The target is a DUF4105 domain-containing protein from the Citrobacter freundii complex, possibly just one domain of it: MQSIDPFGLDTLILSGRPTDGNPLGHSAMAFTGKGVYSYATSTKRGGDVITYLTDQARRRDTTAYTIKTTPEQEKEMINYINKNYKADASDYGYITHNCATMVIDAMDQAGVARDTINTILIPKDYGGDVMPGMPSFLPSTVSMIAGMSSSASSEFLPKNGAIPTNFTNFNHE

The starting design is a 67-residue helical minibinder: MSIKREARFFVIRKALGFKDKDARKQLLDVAKELKNATPEQDDEIFKRFLDLYMKLEKEEEEERRRQ

Predicted structure:
Amino acid sequence: MQSIDPFGLDTLILSGRPTDGNPLGHSAMAFTGKGVYSYATSTKRGGDVITYLTDQARRRDTTAYTIKTTPEQEKEMINYINKNYKADASDYGYITHNCATMVIDAMDQAGVARDTINTILIPKDYGGDVMPGMPSFLPSTVSMIAGMSSSASSEFLPKNGAIPTNFTNFNHE
Amino acid sequence: MSIKREARFFVIRKALGFKDKDARKQLLDVAKELKNATPEQDDEIFKRFLDLYMKLEKEEEEERRRQ
């Protein structure tokens, strides 16, 4: 039984654990009815979420965070990604423009979890020697933001595990 | 500047996790490179850090197997 949800939609933050070939991990997003957005991977934008999660499960654990969003917020995030992150990843930068920065920038632009983003990223200034917040270019920072969001829920998807069918809600059509 | 400082601290933190003094020095030298780099150089230097980090992690794992 579904209740009326004043936000109307869900956004996934998909947090893949480090692997031998990727010591930082990976961050991706998915949007209700709009598919997966995984920058600098072989997954096409708006691609099948089950296919993406199944492929990730061959290599690593994934934690899926669900955050409540409005249609306007999802539109803003998708438009931001399409405008600022090239589909062929030819604009990739290891600390300036990567999978983690895409997620954080899109969420911030749309006002999704913005209080949590600010809390985690704001450096502390101790008289000219600034102790940094969590680095904005790391997938682990994305995971912290998603996990601390007040509206978030999460599901752990172990390596080699089956992907629950409820994730089909994020596919196109 | 802020993203450069974040990257430098991350490299330093990873360097300090190695037992081998030569591995720590190699990674700390990359942190020094980031301190002095122009913004256009930051991504390339950080890529070099990642490649070096993976190599040194592999070498440390191999050493543990011998012991």

The site is made of target loops, and the binder meets them with helices 1 and 3. On helix 1, I3 and A7 lie against target I95 and F137, F9 touches target P132, and F10 reaches target L24 and L138. Binder E6 rests on target P135 and hydrogen-bonds to the backbone of S136. On helix 3, D43 hydrogen-bonds into the target loop running from Y94 to T96, while F46, K47 and L50 gather around target Y94. Further along, binder Y53 and M54 cover target P23. The structures here are all computed, so every effect on binding is a prediction rather than a measurement.

The first step combines R5->M, D43->Y and L50->W, and the prediction is a large regression from the starting design. The variant cannot be placed on the target with confidence, so we have only the old contacts to reason from. Binder R5 has no stable partner at this stage, but D43 hydrogen-bonds to the backbone of target Y94, I95 and T96, and L50 lies against target L24 and Y94. A small carboxylate suits a run of backbone amides in a way that tyrosine hardly can, and tryptophan may crowd the leucine's space. Either could account for the loss.

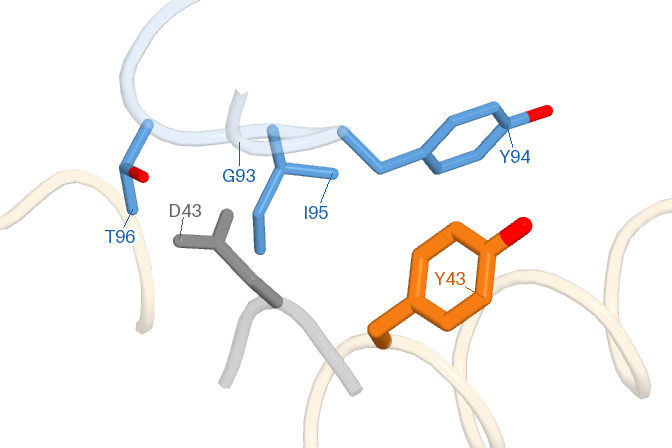
Binder D43->Y beside target G93, Y94, I95 and T96, with the old side chain in gray, the new one in orange and the target residues in blue. Each close-up shows one of several predicted models, with close polar atoms joined by dashes; the text follows the consensus of the predictions, so the two can differ.

With D42->A, M54->E and L56->A in place, the binder is predicted to roughly match the starting design, which we keep. Binder position 42 only grazes target I95 as either residue, and 56 stays out of the interface. Glutamate at 54 retains the methionine's contact with target G21 but gives up P23. Binder F10 and L50 now reach that proline, which may compensate.

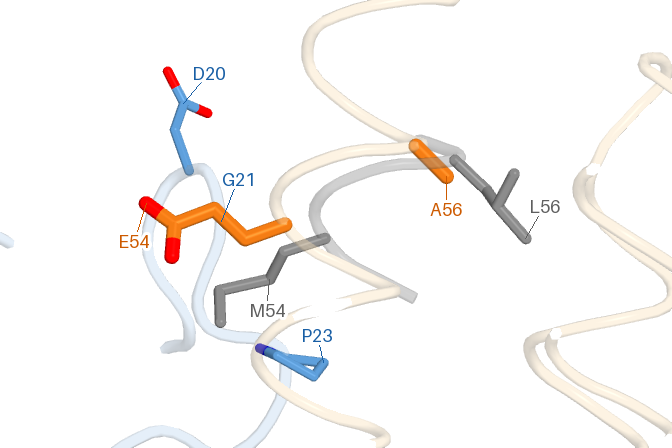
Binder M54->E and L56->A, shown with target D20, G21 and P23.

K47->I comes out as strongly unfavorable for modeled binding. The binder's lysine lies against target Y94, and with isoleucine there no reliable complex emerges. Lysine can lay its long methylene chain along an aromatic ring while keeping its charge in water, and a shorter, branched side chain probably cannot copy that arrangement.

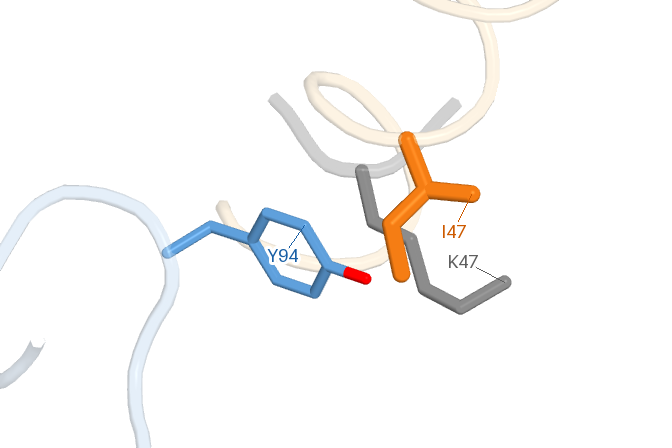
Binder K47->I next to target Y94.

The variant K47->T shows a large loss in predicted affinity. Again the binder has no convincing placement, where the lysine version sits against target Y94. A polar replacement thus fares as poorly as a greasy one. Both are short, uncharged and beta-branched, so the cause could be lost reach, lost charge or a less stable helix 3.

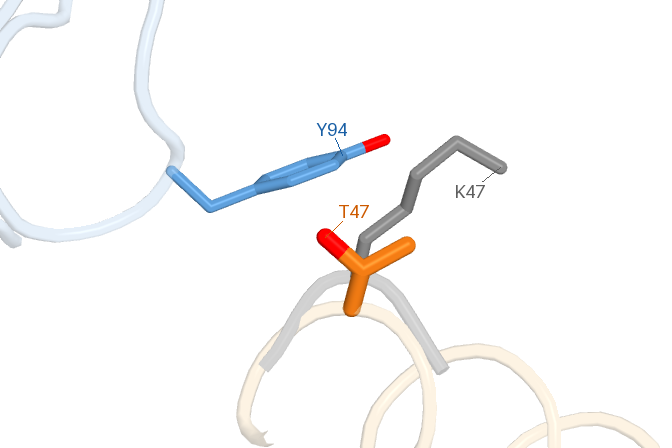
Binder K47->T next to target Y94.

I3->T gives essentially no predicted change from the starting design, which remains the best so far. The threonine touches target I95 and F137 just as the isoleucine does, presumably using its methyl group. Elsewhere, binder D43 loses its hold on target T96, hydrogen bonds included, and settles against Y94, so that part of its network appears dispensable.

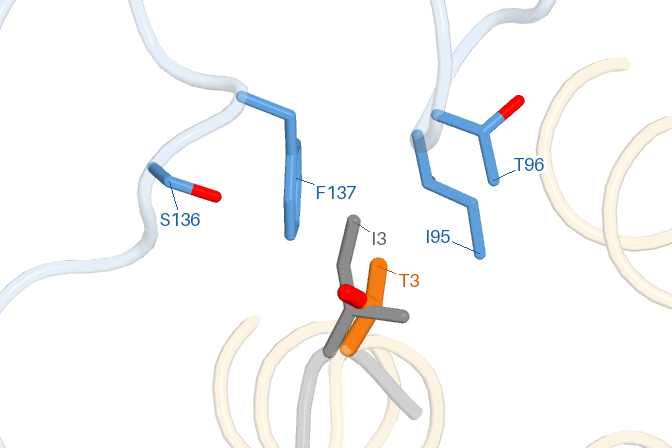
Binder I3->T among target I95, T96, S136 and F137.

With F10->W and M54->H, the binder is expected to underperform the starting design. Binder F10 ordinarily meets target L24 and L138, and M54 covers target G21 and P23, but the variant's position is too uncertain to read new contacts. The indole may be too large for the leucine patch, or histidine may suit its spot poorly. Since the earlier variant with glutamate at 54 holds up, I lean toward the tryptophan, though nothing isolates it.

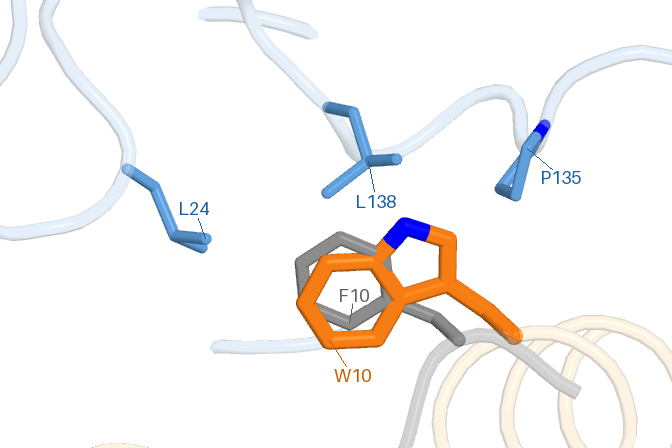
Binder F10->W near target L24, P135 and L138.

F46->Y is computed to be unfavorable. The binder's phenylalanine sits in a hydrophobic cluster with target Y94, I95 and F137, and the tyrosine version yields no trustworthy binding geometry. The only difference is a hydroxyl, which probably either lacks room or has to shed water without finding a hydrogen-bond partner.

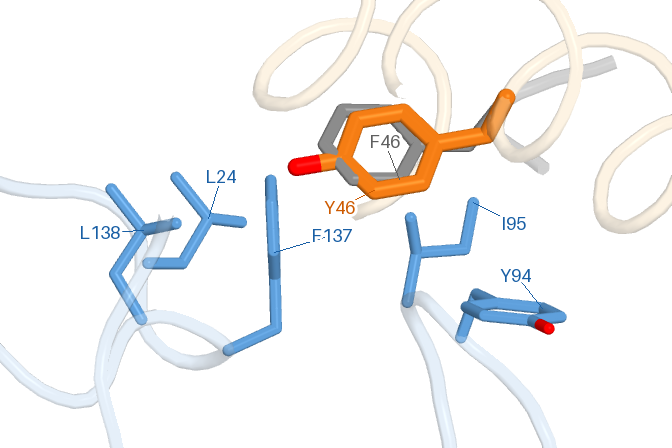
Binder F46->Y among target L24, Y94, I95, F137 and L138.

The variant carrying F10->Y, M54->I and E61->K gains predicted affinity and becomes the best design so far. Binder Y10 keeps the contacts with target L24 and L138, so a hydroxyl is accommodated here, and I54 still covers target G21 and P23. The new feature is at binder 61, where a glutamate with no regular partner gives way to a lysine that forms a salt bridge with target D20. That charge pairing is the most visible explanation, but the three changes arrive together and are carried forward together.

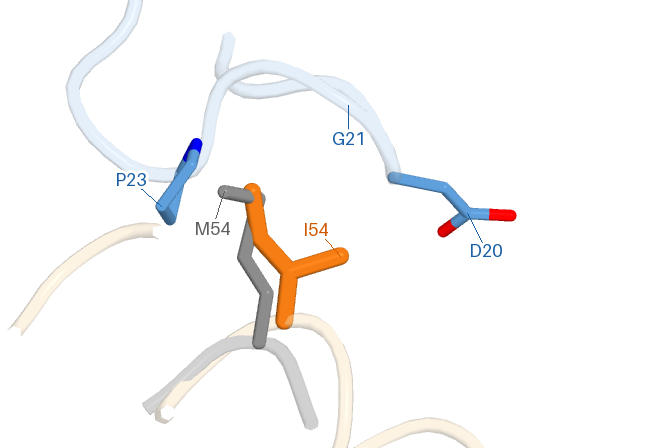
Binder M54->I beside target D20, G21 and P23.

E6->Q is a predicted improvement on the best design so far, and it is kept. Both side chains rest on target P135, and the glutamine actually lacks the glutamate's hydrogen bond to the backbone of target S136, so the contacts don't explain the gain. One possibility is that a neutral amide costs less to bury partly than a carboxylate does.

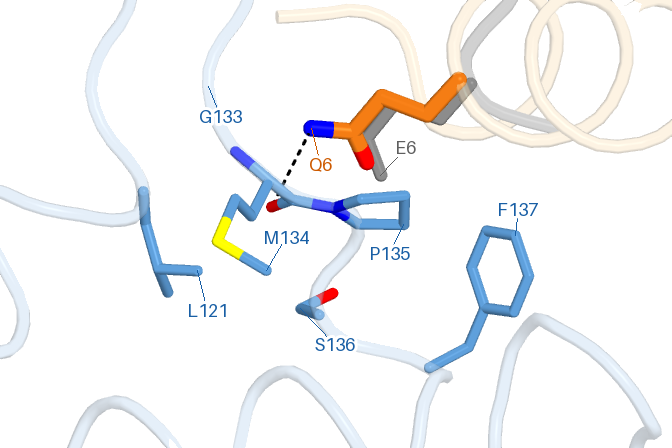
Binder E6->Q with target L121 and the loop from G133 to F137.

With M1->Q and Q6->E in place, the binder falls short of the best design so far in modeled binding. Binder M1 touches target P132 in the parent, and glutamine lets go of it. E6 recovers its hydrogen bond to target S136, while binder D43 loses its contacts with target T96 and leans on Y94. The result agrees with the preference for glutamine at 6 just seen, although losing the methionine may contribute.

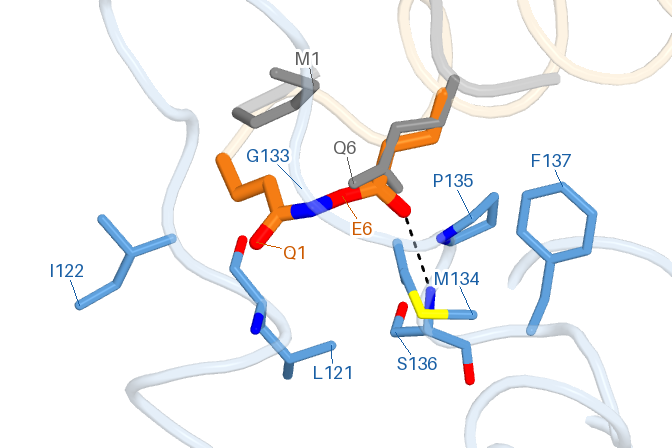
Binder Q6->E and M1->Q with target L121, I122 and the loop from G133 to F137.

The combination of Y10->F, D43->N and L50->P is predicted to be highly unfavorable, and it leaves no dependable complex to inspect. Phenylalanine at 10 already fits the target's leucines in the starting design, so it is the weakest suspect. Asparagine removes the charge that binder D43 presents to the target's Y94 to T96 backbone. Proline at 50 replaces a leucine that contacts target L24 and Y94, and it is also likely to distort helix 3.

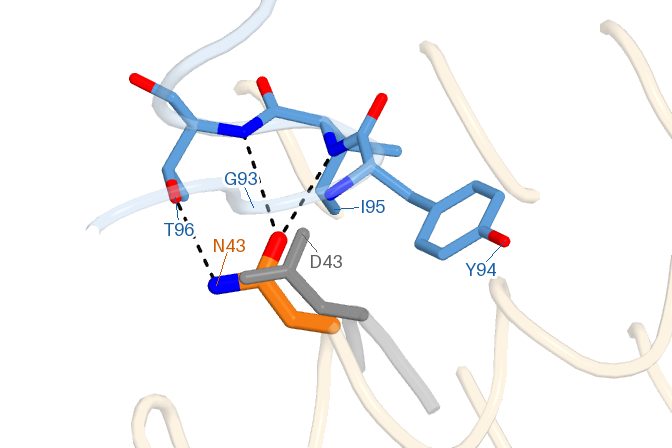
Binder D43->N beside target G93, Y94, I95 and T96.

Variant Y53->L shows no real change in computed affinity and is not adopted. Leucine sits on target P23 as the tyrosine does, suggesting that this contact needs some nonpolar surface but not necessarily a ring. Binder D43 loses part of its interaction with target T96 at no evident cost.

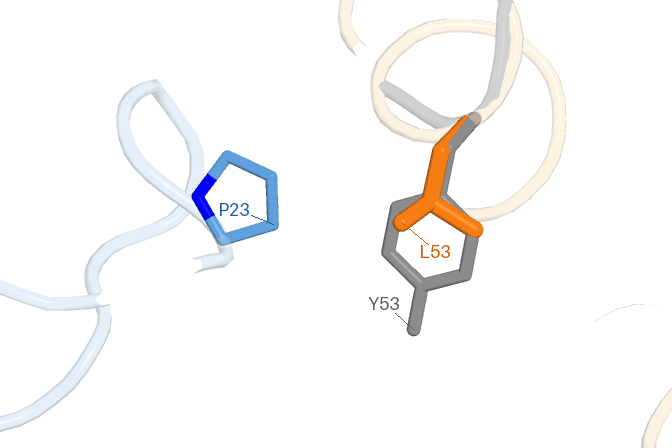
Binder Y53->L next to target P23.

N36->R leaves predicted binding about level with the best design so far, so the asparagine stays. The position is on binder helix 2, and neither side chain engages the target. An added positive charge with no partner apparently does little.

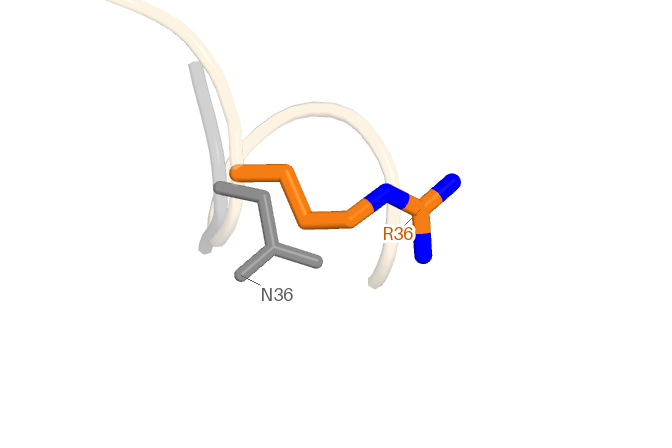
Binder N36->R, with no target residue close enough to be drawn.

With M1->Q, Q6->E and K32->E, the binder is expected to perform about as well as the best design so far, and none of them is kept. As before, Q1 lets go of target P132 and E6 regains the bond to target S136. Binder I54 also slips off target G21, and the bridge from binder K61 to target D20 disappears. The first two changes are unfavorable as a pair, yet adding K32->E, on helix 2 and out of contact, erases the deficit. The contacts don't account for this, and it cautions against treating either Q6 or the salt bridge as indispensable.

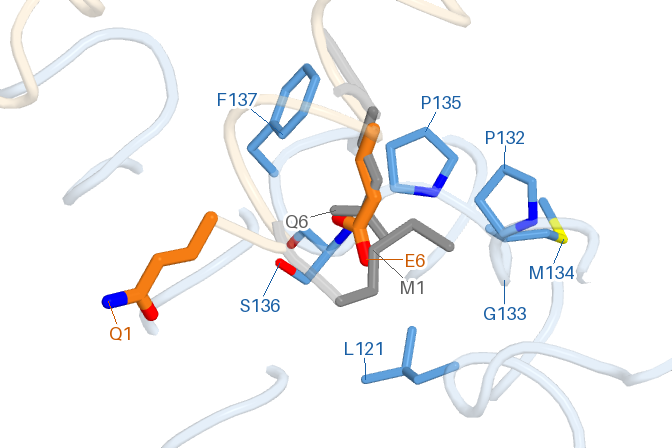
Binder Q6->E and M1->Q with target L121 and the loop from P132 to F137.

D42->V together with E57->K is favorable in the prediction, and both join the best design so far. Where the aspartate only brushes target I95, the valine makes proper contact, plausibly extending the hydrophobic cover around that residue. Binder 57 has no lasting target contact before or after, though its charge reversal could act at a distance. At the binder's N terminus, M1 moves from target P132 to I122 and forms main-chain hydrogen bonds with target P123 and K124. The gain cannot be assigned to either change alone.

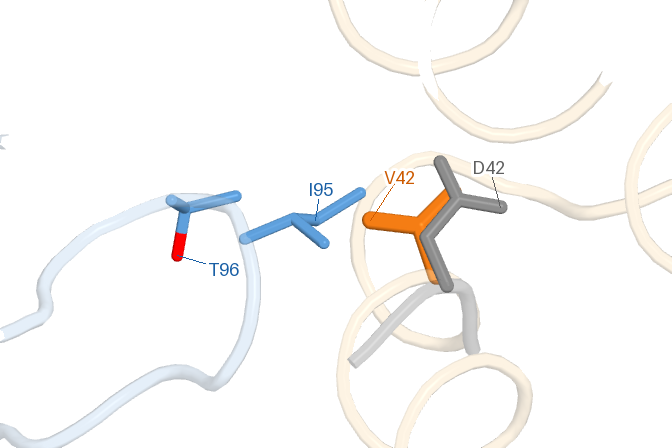
Binder D42->V beside target I95 and T96.

The variant with I3->V, A37->S and V42->A has about the same predicted affinity, so the best design so far stands. Binder V3 keeps the contacts with target I95 and F137, and 37 lies in a binder loop clear of the target. A42 barely reaches target I95, while binder M1 returns to target P132, giving up I122 and main-chain bonds to P123 and Y126. That so little follows suggests that neither the valine at 42 nor this arrangement of the N terminus is essential.

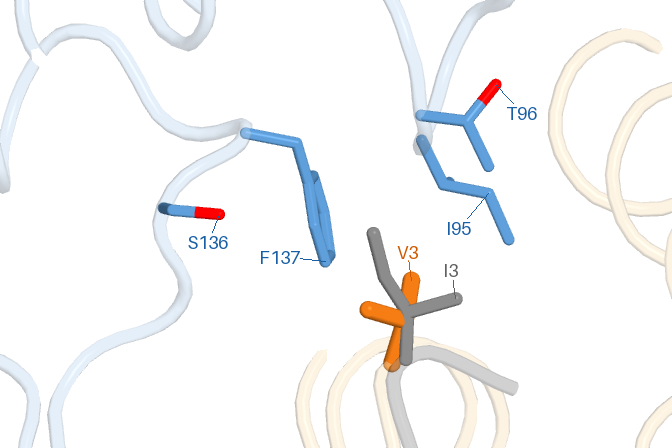
Binder I3->V among target I95, T96, S136 and F137.

I3->K, Q6->E and A7->V together produce a large predicted regression from the best design so far. Binder K3 still touches target I95 and adds a hydrogen bond to S136, but loses F137. Binder E6 keeps target P135 while losing the contact that Q6 now has with I122, and binder M1 releases target I122, P123 and K124. V7 meets target I95 and F137 as the alanine does, but with more bulk. A charge beside that hydrophobic patch, crowding at 7 and the return of glutamate could each play a part.

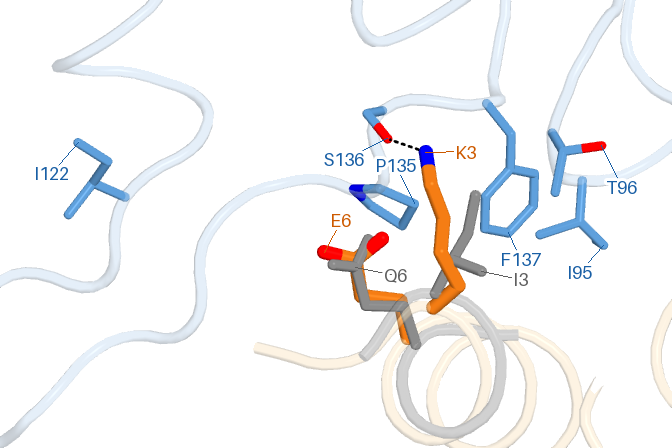
Binder Q6->E and I3->K with target I95, T96, I122, P135, S136 and F137.

The best design overall carries E6->Q, F10->Y, D42->V, M54->I, E57->K and E61->K. Its interface is modeled with confidence, and it is predicted to bind far better than the start.

Its sequence is: MSIKRQARFYVIRKALGFKDKDARKQLLDVAKELKNATPEQVDEIFKRFLDLYIKLKKEEKEERRRQ

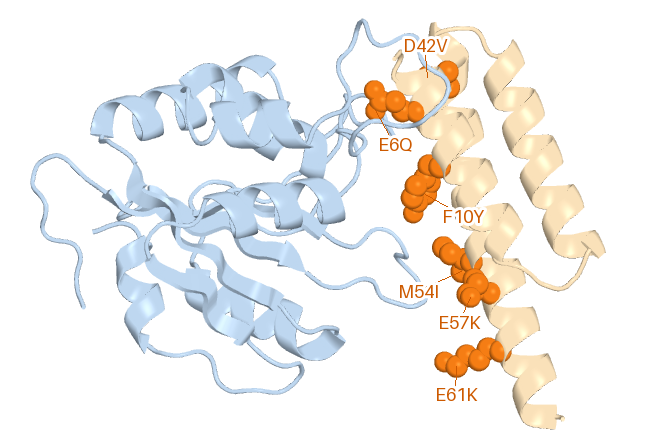
The whole final complex, with the target in pale blue, the binder in pale orange and the side chains that differ from the start as orange spheres.

What the predictions favor against this target is a closely fitted, largely nonpolar face over target Y94, I95, F137 and L24. On the binder, that means phenylalanine at 46 and lysine at 47, the two choices backed most directly by single changes. It probably also means aspartate at 43 for the target's loop backbone, leucine at 50 and a small residue at 7, although those are only ever altered alongside others. The margins are more forgiving: binder 3 accepts isoleucine, valine or threonine, 10 accepts phenylalanine or tyrosine, and 53 accepts tyrosine or leucine.

The predicted gains come from around that core. Neutral glutamine at binder 6 helps on its own. Tyrosine at 10, isoleucine at 54 and a lysine at 61 facing target D20 help as a group, as do valine at 42 and lysine at 57. In the final model, binder M1 also lies along the target loop from I122 to Y126, and binder R5 bonds to the backbone of target G127 and G128 and pairs with D129, but no step isolates the value of those contacts. The predictions argue against short, branched residues at binder 47 and a hydroxyl on the ring at 46, and, less certainly, against replacing D43, putting tryptophan at 10 or 50 or proline in helix 3, and bringing charge to 3 or bulk to 7.